Reading a two-helix binder against a DUF4164 domain protein, mutation by mutation

The target is a DUF4164 domain-containing protein from unclassified Alphaproteobacteria, and the part shown here is mostly helical. The binder is a 73-residue miniprotein. Every structure here is a computed model and every verdict on binding is a prediction drawn from one, not a laboratory measurement.

Target sequence: MSKLDEAAKRLQKAVTALEKAARTKSENERAALSGTSESDLSAARDKAGDLEALNASVAERLDLAILRVKDILDK

Starting binder sequence: SSEKKKKLVEILAEEISELTKLIEGNAEYIAKSSKGSKGDSSKEEDSAIAKLLKKIHGKADELVKLLEELLDD

The starting binder is two helices joined by a loop, and both helices lie along the target. Greasy side chains form the middle of the contact. From helix 1, Leu12, Ile16, Leu19 and Ile23 meet target residues such as Leu4, Leu11, Val15 and Val58. From helix 2, Ile56, Leu63 and Leu67 cover Leu62, Ile66 and Val69. Charged pairs sit around them: the binder's Glu24 with the target's Arg10, its Asp46 with Lys25, and its Lys59 with Asp63. Each trial below changes the parent sequence, meaning the best design so far.

Problem: Glu45 sits near the start of the binder's helix 2. Is the variant with glutamine in place of Glu45 a stronger or weaker binder than the parent sequence?

Solution: Neither; it is predicted to be about on par, so the parent sequence stays. Glu45 rests against the target's Ala48, and Gln45 makes no steady contact at all. Elsewhere, the binder's Asp46 loses its salt bridge with Lys25, while its Asp61 gains a hydrogen bond to Gln12. The contact at position 45 is small, which may be why losing it costs so little.

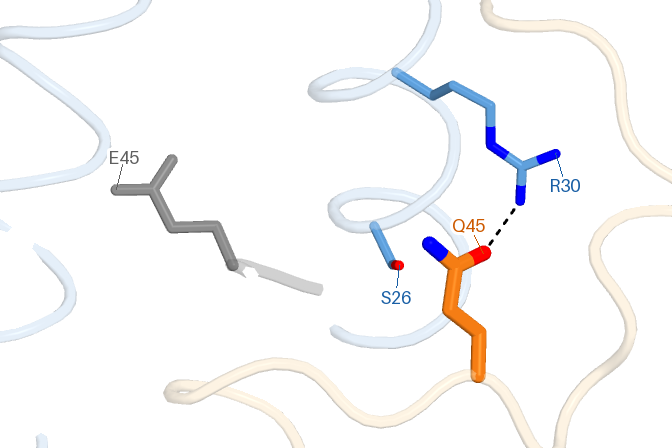
Glutamine in place of the binder's Glu45, with the old binder laid onto the new pose: old side chain gray, new one orange, and the target's Ser26 and Arg30 blue. These views use one predicted model apiece and draw its polar contacts as dashes; the text counts only contacts that most of the models share.

Problem: Leu12 lies in helix 1 and Asp40 in the loop. Does binding get tighter or looser with isoleucine in place of Leu12 and lysine in place of Asp40?

Solution: Neither, really; the prediction is a tie, and the parent sequence stays. Leu12 packs on the target's Leu4 and Val69, while Ile12 keeps Val69 and trades Leu4 for Arg68. Asp40 touches Thr36 with the like charge of Glu29 nearby, and Lys40 moves to Ala48. Relief from that repulsion might offset a poorer fit at position 12, but the two mutations arrive together and cannot be separated.

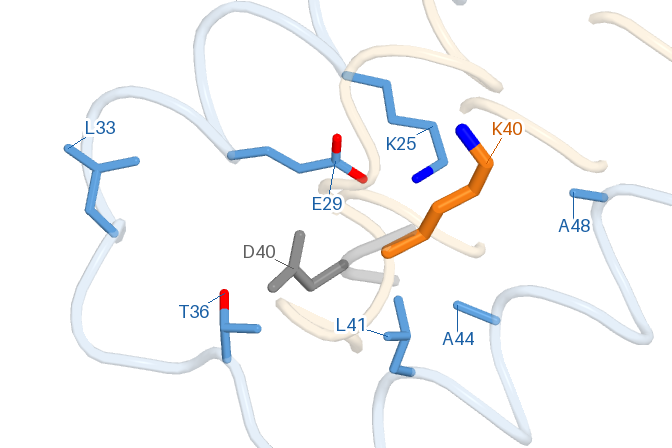
Lysine in place of the binder's Asp40, near the target's Lys25, Glu29, Leu33, Thr36, Leu41, Ala44 and Ala48.

Problem: Leu52 is on helix 2. Would glutamine in place of Leu52 hurt how this binder sticks to the target?

Solution: No, there is likely no real effect, and the parent sequence is kept. Leu52 packs on the target's Glu52, Asn55 and Ala56. Gln52 gives up Ala56 but keeps the other two, and its side chain hydrogen-bonds to the backbone of Glu52. With polar neighbors on the target, that new bond plausibly makes up for the lost greasy contact.

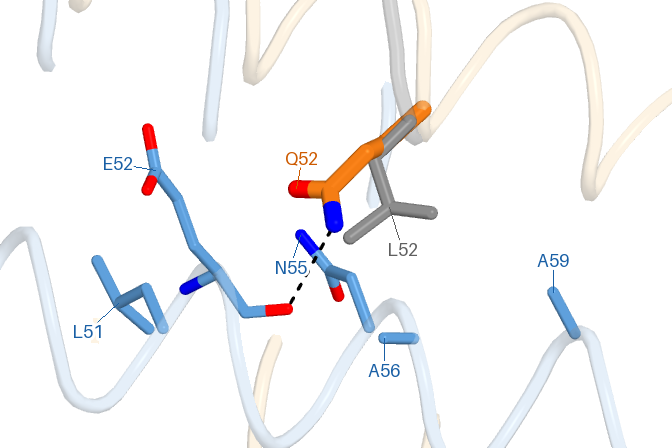
Glutamine in place of the binder's Leu52, beside the target's Leu51, Glu52, Asn55, Ala56 and Ala59.

Problem: Ile16 and Thr20 are one turn apart on helix 1. Will tryptophan in place of Ile16 and leucine in place of Thr20 let the binder engage the target more strongly?

Solution: No, far less strongly, by the prediction, so the parent sequence stays. Ile16 packs on the target's Ala7 and Leu11, and Thr20 on Arg10 and Leu11. With both mutations, the model no longer places either side chain reliably. Tryptophan is much bulkier than isoleucine and may not fit here, though the pair leaves leucine's share unknown.

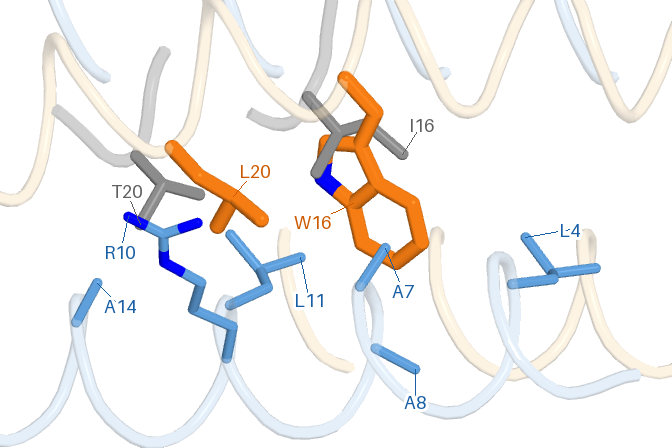
Tryptophan in place of the binder's Ile16 and leucine in place of its Thr20, near the target's Leu4, Ala7, Ala8, Arg10, Leu11 and Ala14.

Problem: Glutamine returns in place of Leu52, now with serine in place of its neighbor Leu53. Is this variant a stronger or weaker binder than the parent sequence?

Solution: Stronger, by the prediction, and it becomes the new parent sequence. Gln52 behaves as it does alone, bonding to the backbone of the target's Glu52. Leu53 packs on Leu18; Ser53 keeps that contact and adds Glu19. Elsewhere, the binder's Glu15 moves its salt bridge from Arg68 to Arg61. Since Gln52 alone makes no difference, the gain seems to need Ser53, either by itself or together with Gln52.

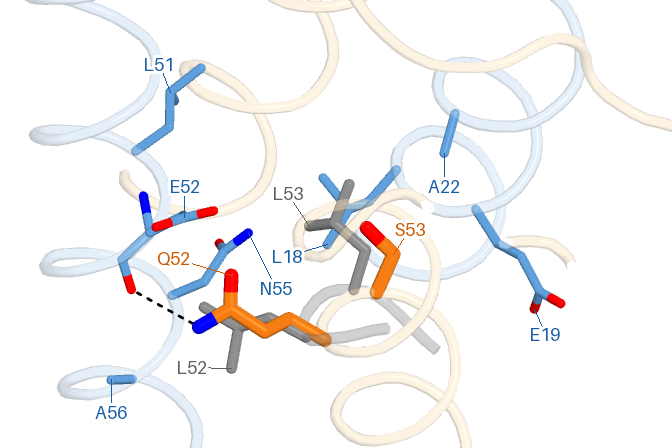
Glutamine in place of the binder's Leu52 and serine in place of its Leu53, near the target's Leu18, Glu19, Ala22, Leu51, Glu52, Asn55 and Ala56.

Problem: Asp40 in the loop comes up again. Does leucine in its place make for tighter or looser binding?

Solution: Tighter, the model predicts, and Leu40 is carried forward. In this parent sequence Asp40 has no steady contact, whereas Leu40 packs on the target's Leu33, Thr36 and Ala44. Nearby, the binder's Ser41 gains a hydrogen bond to Lys25, and its Ile30 and Ala50 both reach Ala22. A greasy side chain probably suits this largely nonpolar patch better than a charged one.

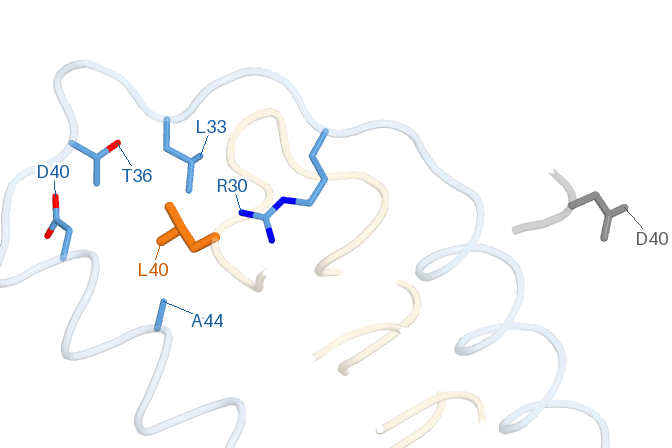
Leucine in place of the binder's Asp40, with the old binder laid onto the new pose, near the target's Arg30, Leu33, Thr36, Asp40 and Ala44.

Problem: Ile23 and Tyr29 both lie on helix 1. Would valine in place of Ile23 and glycine in place of Tyr29 hurt how this binder sticks to the target?

Solution: Yes, it's predicted to hurt, and the parent sequence stays. Val23 still packs on the same target residues as Ile23: Ala14, Val15, Leu18 and Val58. Tyr29 lightly contacts Lys47 and Leu51, and Gly29 grazes only Leu51. Both mutations shrink a side chain, which may leave less surface buried, but the trial cannot say which one matters more.

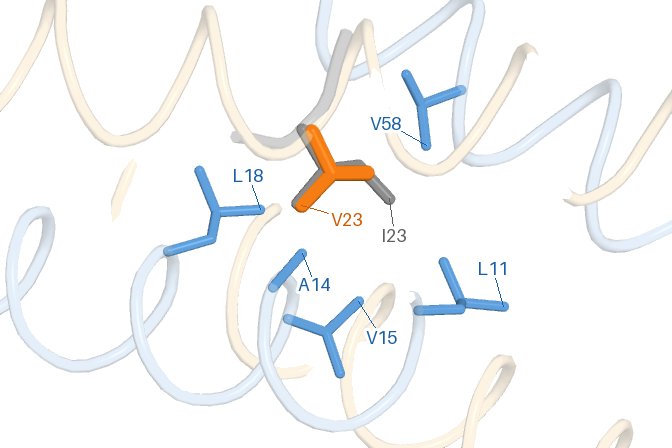
Valine in place of the binder's Ile23, facing the target's Leu11, Ala14, Val15, Leu18 and Val58.

Problem: Asn26 is on helix 1 and Glu45 is near the start of helix 2. Will serine in place of both let the binder engage the target more strongly?

Solution: Yes, more strongly, according to the prediction, and the double mutant becomes the parent sequence. The contacts at position 26 don't explain it: Asn26 packs on the target's Leu51 and Leu54 and hydrogen-bonds to Asn55, while Ser26 makes only light contacts. At position 45, a glancing touch on Ala48 and Glu52 becomes a hydrogen bond from Ser45 to Glu52. That bond may help, and Gln45 showed nothing like it earlier, but the two serines are tested only together.

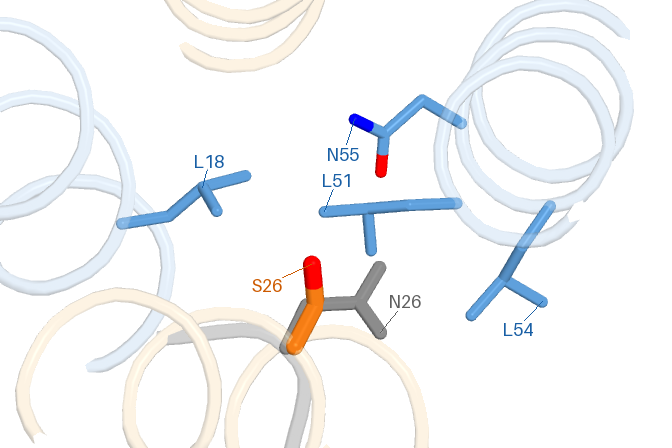
Serine in place of the binder's Asn26, near the target's Leu18, Leu51, Leu54 and Asn55.

Problem: Is the variant with glycine in place of Glu24 and valine in place of Ile30, both on helix 1, a stronger or weaker binder than the parent sequence?

Solution: Neither; the two are predicted to be about level, so the parent sequence stays. Glu24 forms a salt bridge with the target's Arg10, and Gly24 merely brushes Ala14. Val30 keeps Ala21, Ala22 and Lys25 but loses Leu51. These are real losses on paper, and the contacts don't show what balances them.

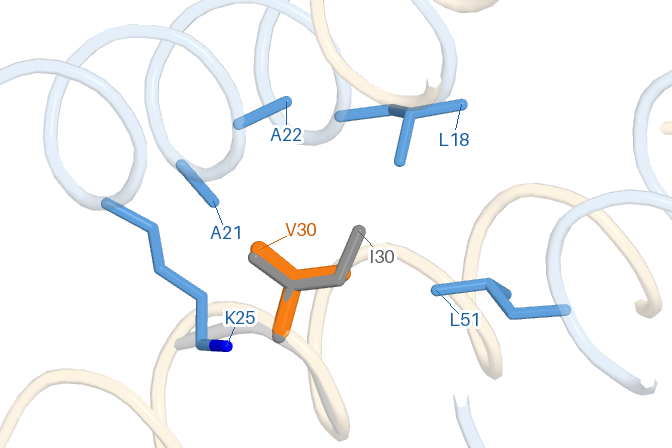
Valine in place of the binder's Ile30, near the target's Leu18, Ala21, Ala22, Lys25 and Leu51.

Problem: Leu19 is in the middle of helix 1, and Asp46 is early in helix 2. Is binding tighter or looser with phenylalanine in place of Leu19 and isoleucine in place of Asp46?

Solution: Much looser, by the prediction, and the parent sequence is kept. Asp46 makes salt bridges with the target's Lys25 and Arg30, and Ile46 can make neither. Phe19 keeps Arg61 and Leu62 but exchanges Val58 for Leu11. The hydrogen bonds from Ser41 to Lys25 and from Ser45 to Glu52 also disappear. Losing a negative charge beside two positive ones is a likely cost, though Phe19 may share the blame.

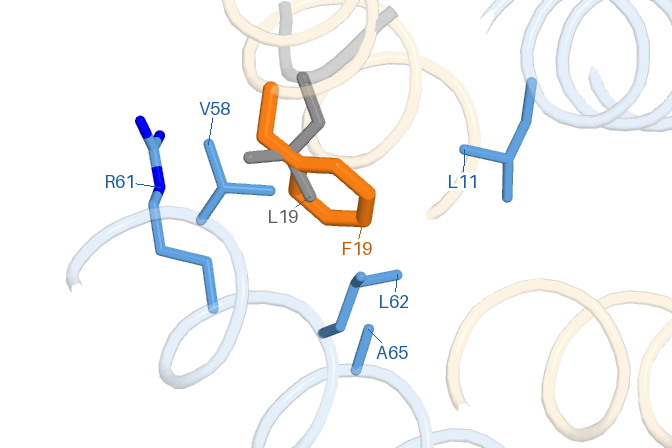
Phenylalanine in place of the binder's Leu19, near the target's Leu11, Val58, Arg61, Leu62 and Ala65.

Problem: Would glycine in place of Tyr29 on helix 1 and phenylalanine in place of Leu63 on helix 2 hurt how this binder sticks to the target?

Solution: Yes, the prediction is weaker binding, and the parent sequence stays. Phe63 actually reaches more of the target, adding Leu11, Leu62 and Val69 to Ala65 and Ile66. Gly29, however, only grazes Lys47 and Leu51, where Tyr29 packs firmly. Elsewhere, the binder's Leu12 loses Leu4 and Ala65. Giving up the large tyrosine side chain may outweigh the gains at position 63, but the mutations are not separated.

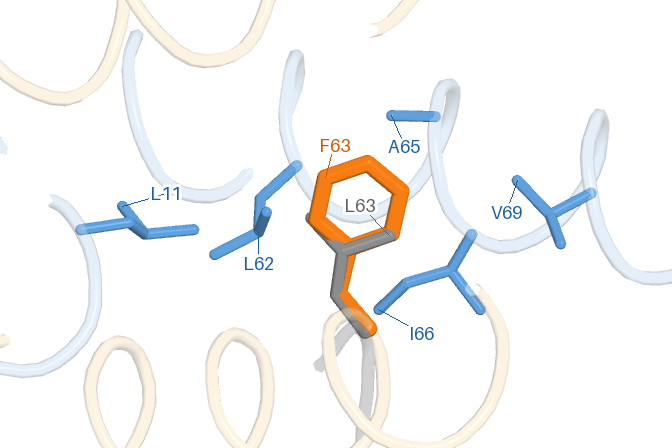
Phenylalanine in place of the binder's Leu63, near the target's Leu11, Leu62, Ala65, Ile66 and Val69.

Problem: His57 sits midway along helix 2. Will valine in its place let the binder engage the target more strongly?

Solution: No, less strongly, the model predicts, so His57 stays. His57 packs on the target's Val15 and Thr16 and hydrogen-bonds to Glu19. Val57 packs on Val15, Leu18 and Glu19, but it has no polar group to make that bond. With this mutation tested alone, the lost hydrogen bond is the likeliest reason.

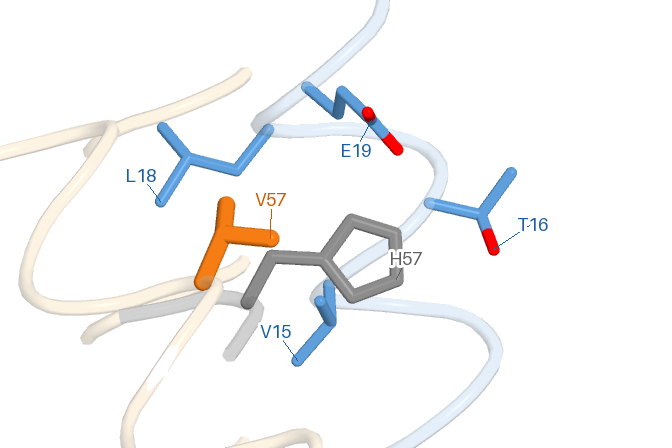
Valine in place of the binder's His57, near the target's Val15, Thr16, Leu18 and Glu19.

Problem: Is the variant with alanine in place of Thr20, on helix 1, a stronger or weaker binder than the parent sequence?

Solution: Neither, as predicted; it is about on par, and the parent sequence stays. Thr20 and Ala20 pack on the same two target residues, Arg10 and Leu11. The binder's Glu18 also picks up a salt bridge with Arg61. Threonine's hydroxyl apparently adds little here.

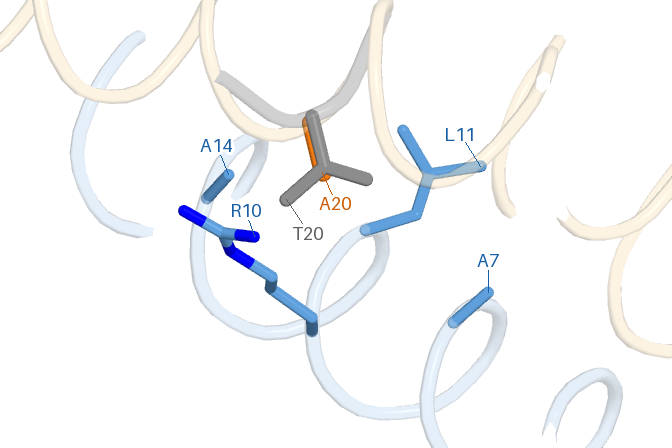
Alanine in place of the binder's Thr20, near the target's Ala7, Arg10, Leu11 and Ala14.

Problem: Does binding get tighter or looser with phenylalanine in place of Leu19 and valine in place of Ile23, one turn apart on helix 1?

Solution: Looser, by the prediction, and the parent sequence is kept. Phe19 again gives up the target's Val58 for Leu11, while Val23 keeps all of Ile23's partners. Elsewhere, the binder's Gln52 loses its hydrogen bond to Asn55. The larger ring at 19 and the smaller side chain at 23 may both fit less well, and this pair can't apportion the loss.

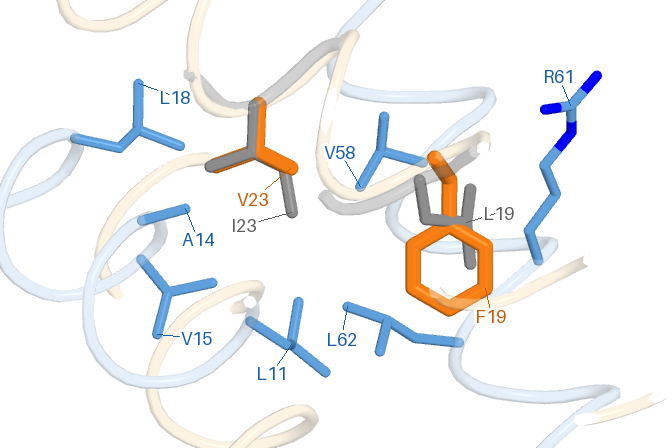
Phenylalanine in place of the binder's Leu19 and valine in place of its Ile23, near the target's Leu11, Ala14, Val15, Leu18, Val58, Arg61 and Leu62.

Problem: Would alanine in place of Val64, on helix 2, hurt how this binder sticks to the target?

Solution: No, likely no real effect, and the parent sequence stays. Both Val64 and Ala64 pack on the target's Gln12, and no other contact changes. A greasy side chain's size probably matters little against a single polar neighbor.

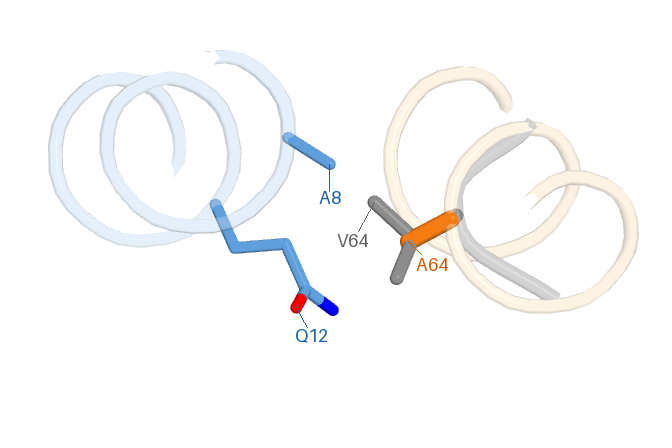
Alanine in place of the binder's Val64, near the target's Ala8 and Gln12.

Problem: Will phenylalanine in place of Leu19, together with alanine in place of Thr20, let the binder engage the target more strongly?

Solution: No, less strongly, the prediction says, and the parent sequence stays. Phe19 keeps the target's Arg61 and Leu62 but loses Val58, and Ala20 packs just as Thr20 does. The binder's Leu12 also loses Leu4 and Ala65. Because Ala20 alone is neutral, the loss points to Phe19, by itself or in combination with Ala20.

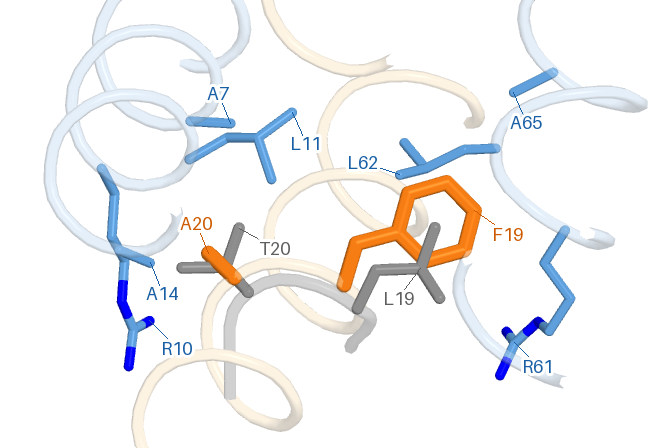
Phenylalanine in place of the binder's Leu19 and alanine in place of its Thr20, near the target's Ala7, Arg10, Leu11, Ala14, Arg61, Leu62 and Ala65.

The best design overall is the parent sequence that stands after the paired serines at 26 and 45. It carries Ser26, Leu40, Ser45, Gln52 and Ser53, and it is predicted to bind far better than the starting design.

Final binder sequence: SSEKKKKLVEILAEEISELTKLIEGSAEYIAKSSKGSKGLSSKESDSAIAKQSKKIHGKADELVKLLEELLDD

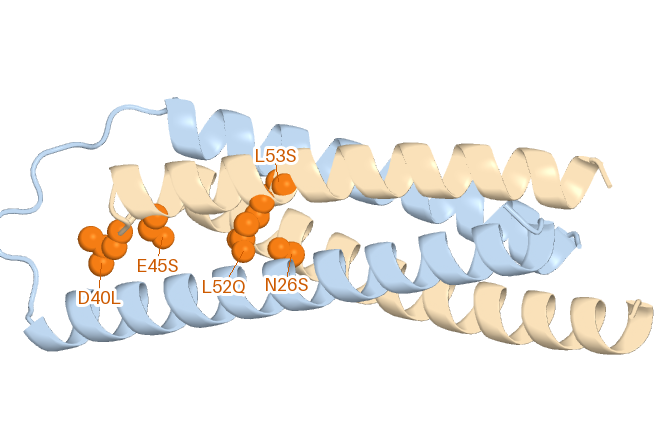
The whole final complex, with the target pale blue, the binder pale orange, and the side chains that differ from the start shown as orange spheres.

What does this target want from a binder? The predictions favor a greasy stripe along both helices. On helix 1, Leu12, Ile16, Leu19 and Ile23 cover the target's Leu4, Leu11, Val15, Leu18 and Val58, and on helix 2, Ile56, Leu63 and Leu67 cover Leu62, Ile66 and Val69. Leucine looks best at 19, since every pair containing Phe19 is predicted to be weaker. Bulk at 16 is a risk, though tryptophan is tried there only alongside Leu20.

Around that stripe, polar groups should match their partners. Histidine at 57 is favored for its hydrogen bond to Glu19, the clearest single-mutation lesson on helix 2. An acid at 46 suits Lys25 and Arg30, although its loss is tested only alongside Phe19. Near Glu52 and Asn55, Gln52 is tolerated, and adding Ser53 brings a predicted gain. Serines at 26 and 45 help as a pair, with their shares unknown.

In the loop, leucine at 40 is favored against Leu33, Thr36 and Ala44, while lysine there, tested with Ile12, brings no gain. Tyrosine at 29 is worth keeping, because both pairs with Gly29 are predicted to be weaker. Positions 20 and 64 accept alanine with little predicted change, so they offer room for other design needs.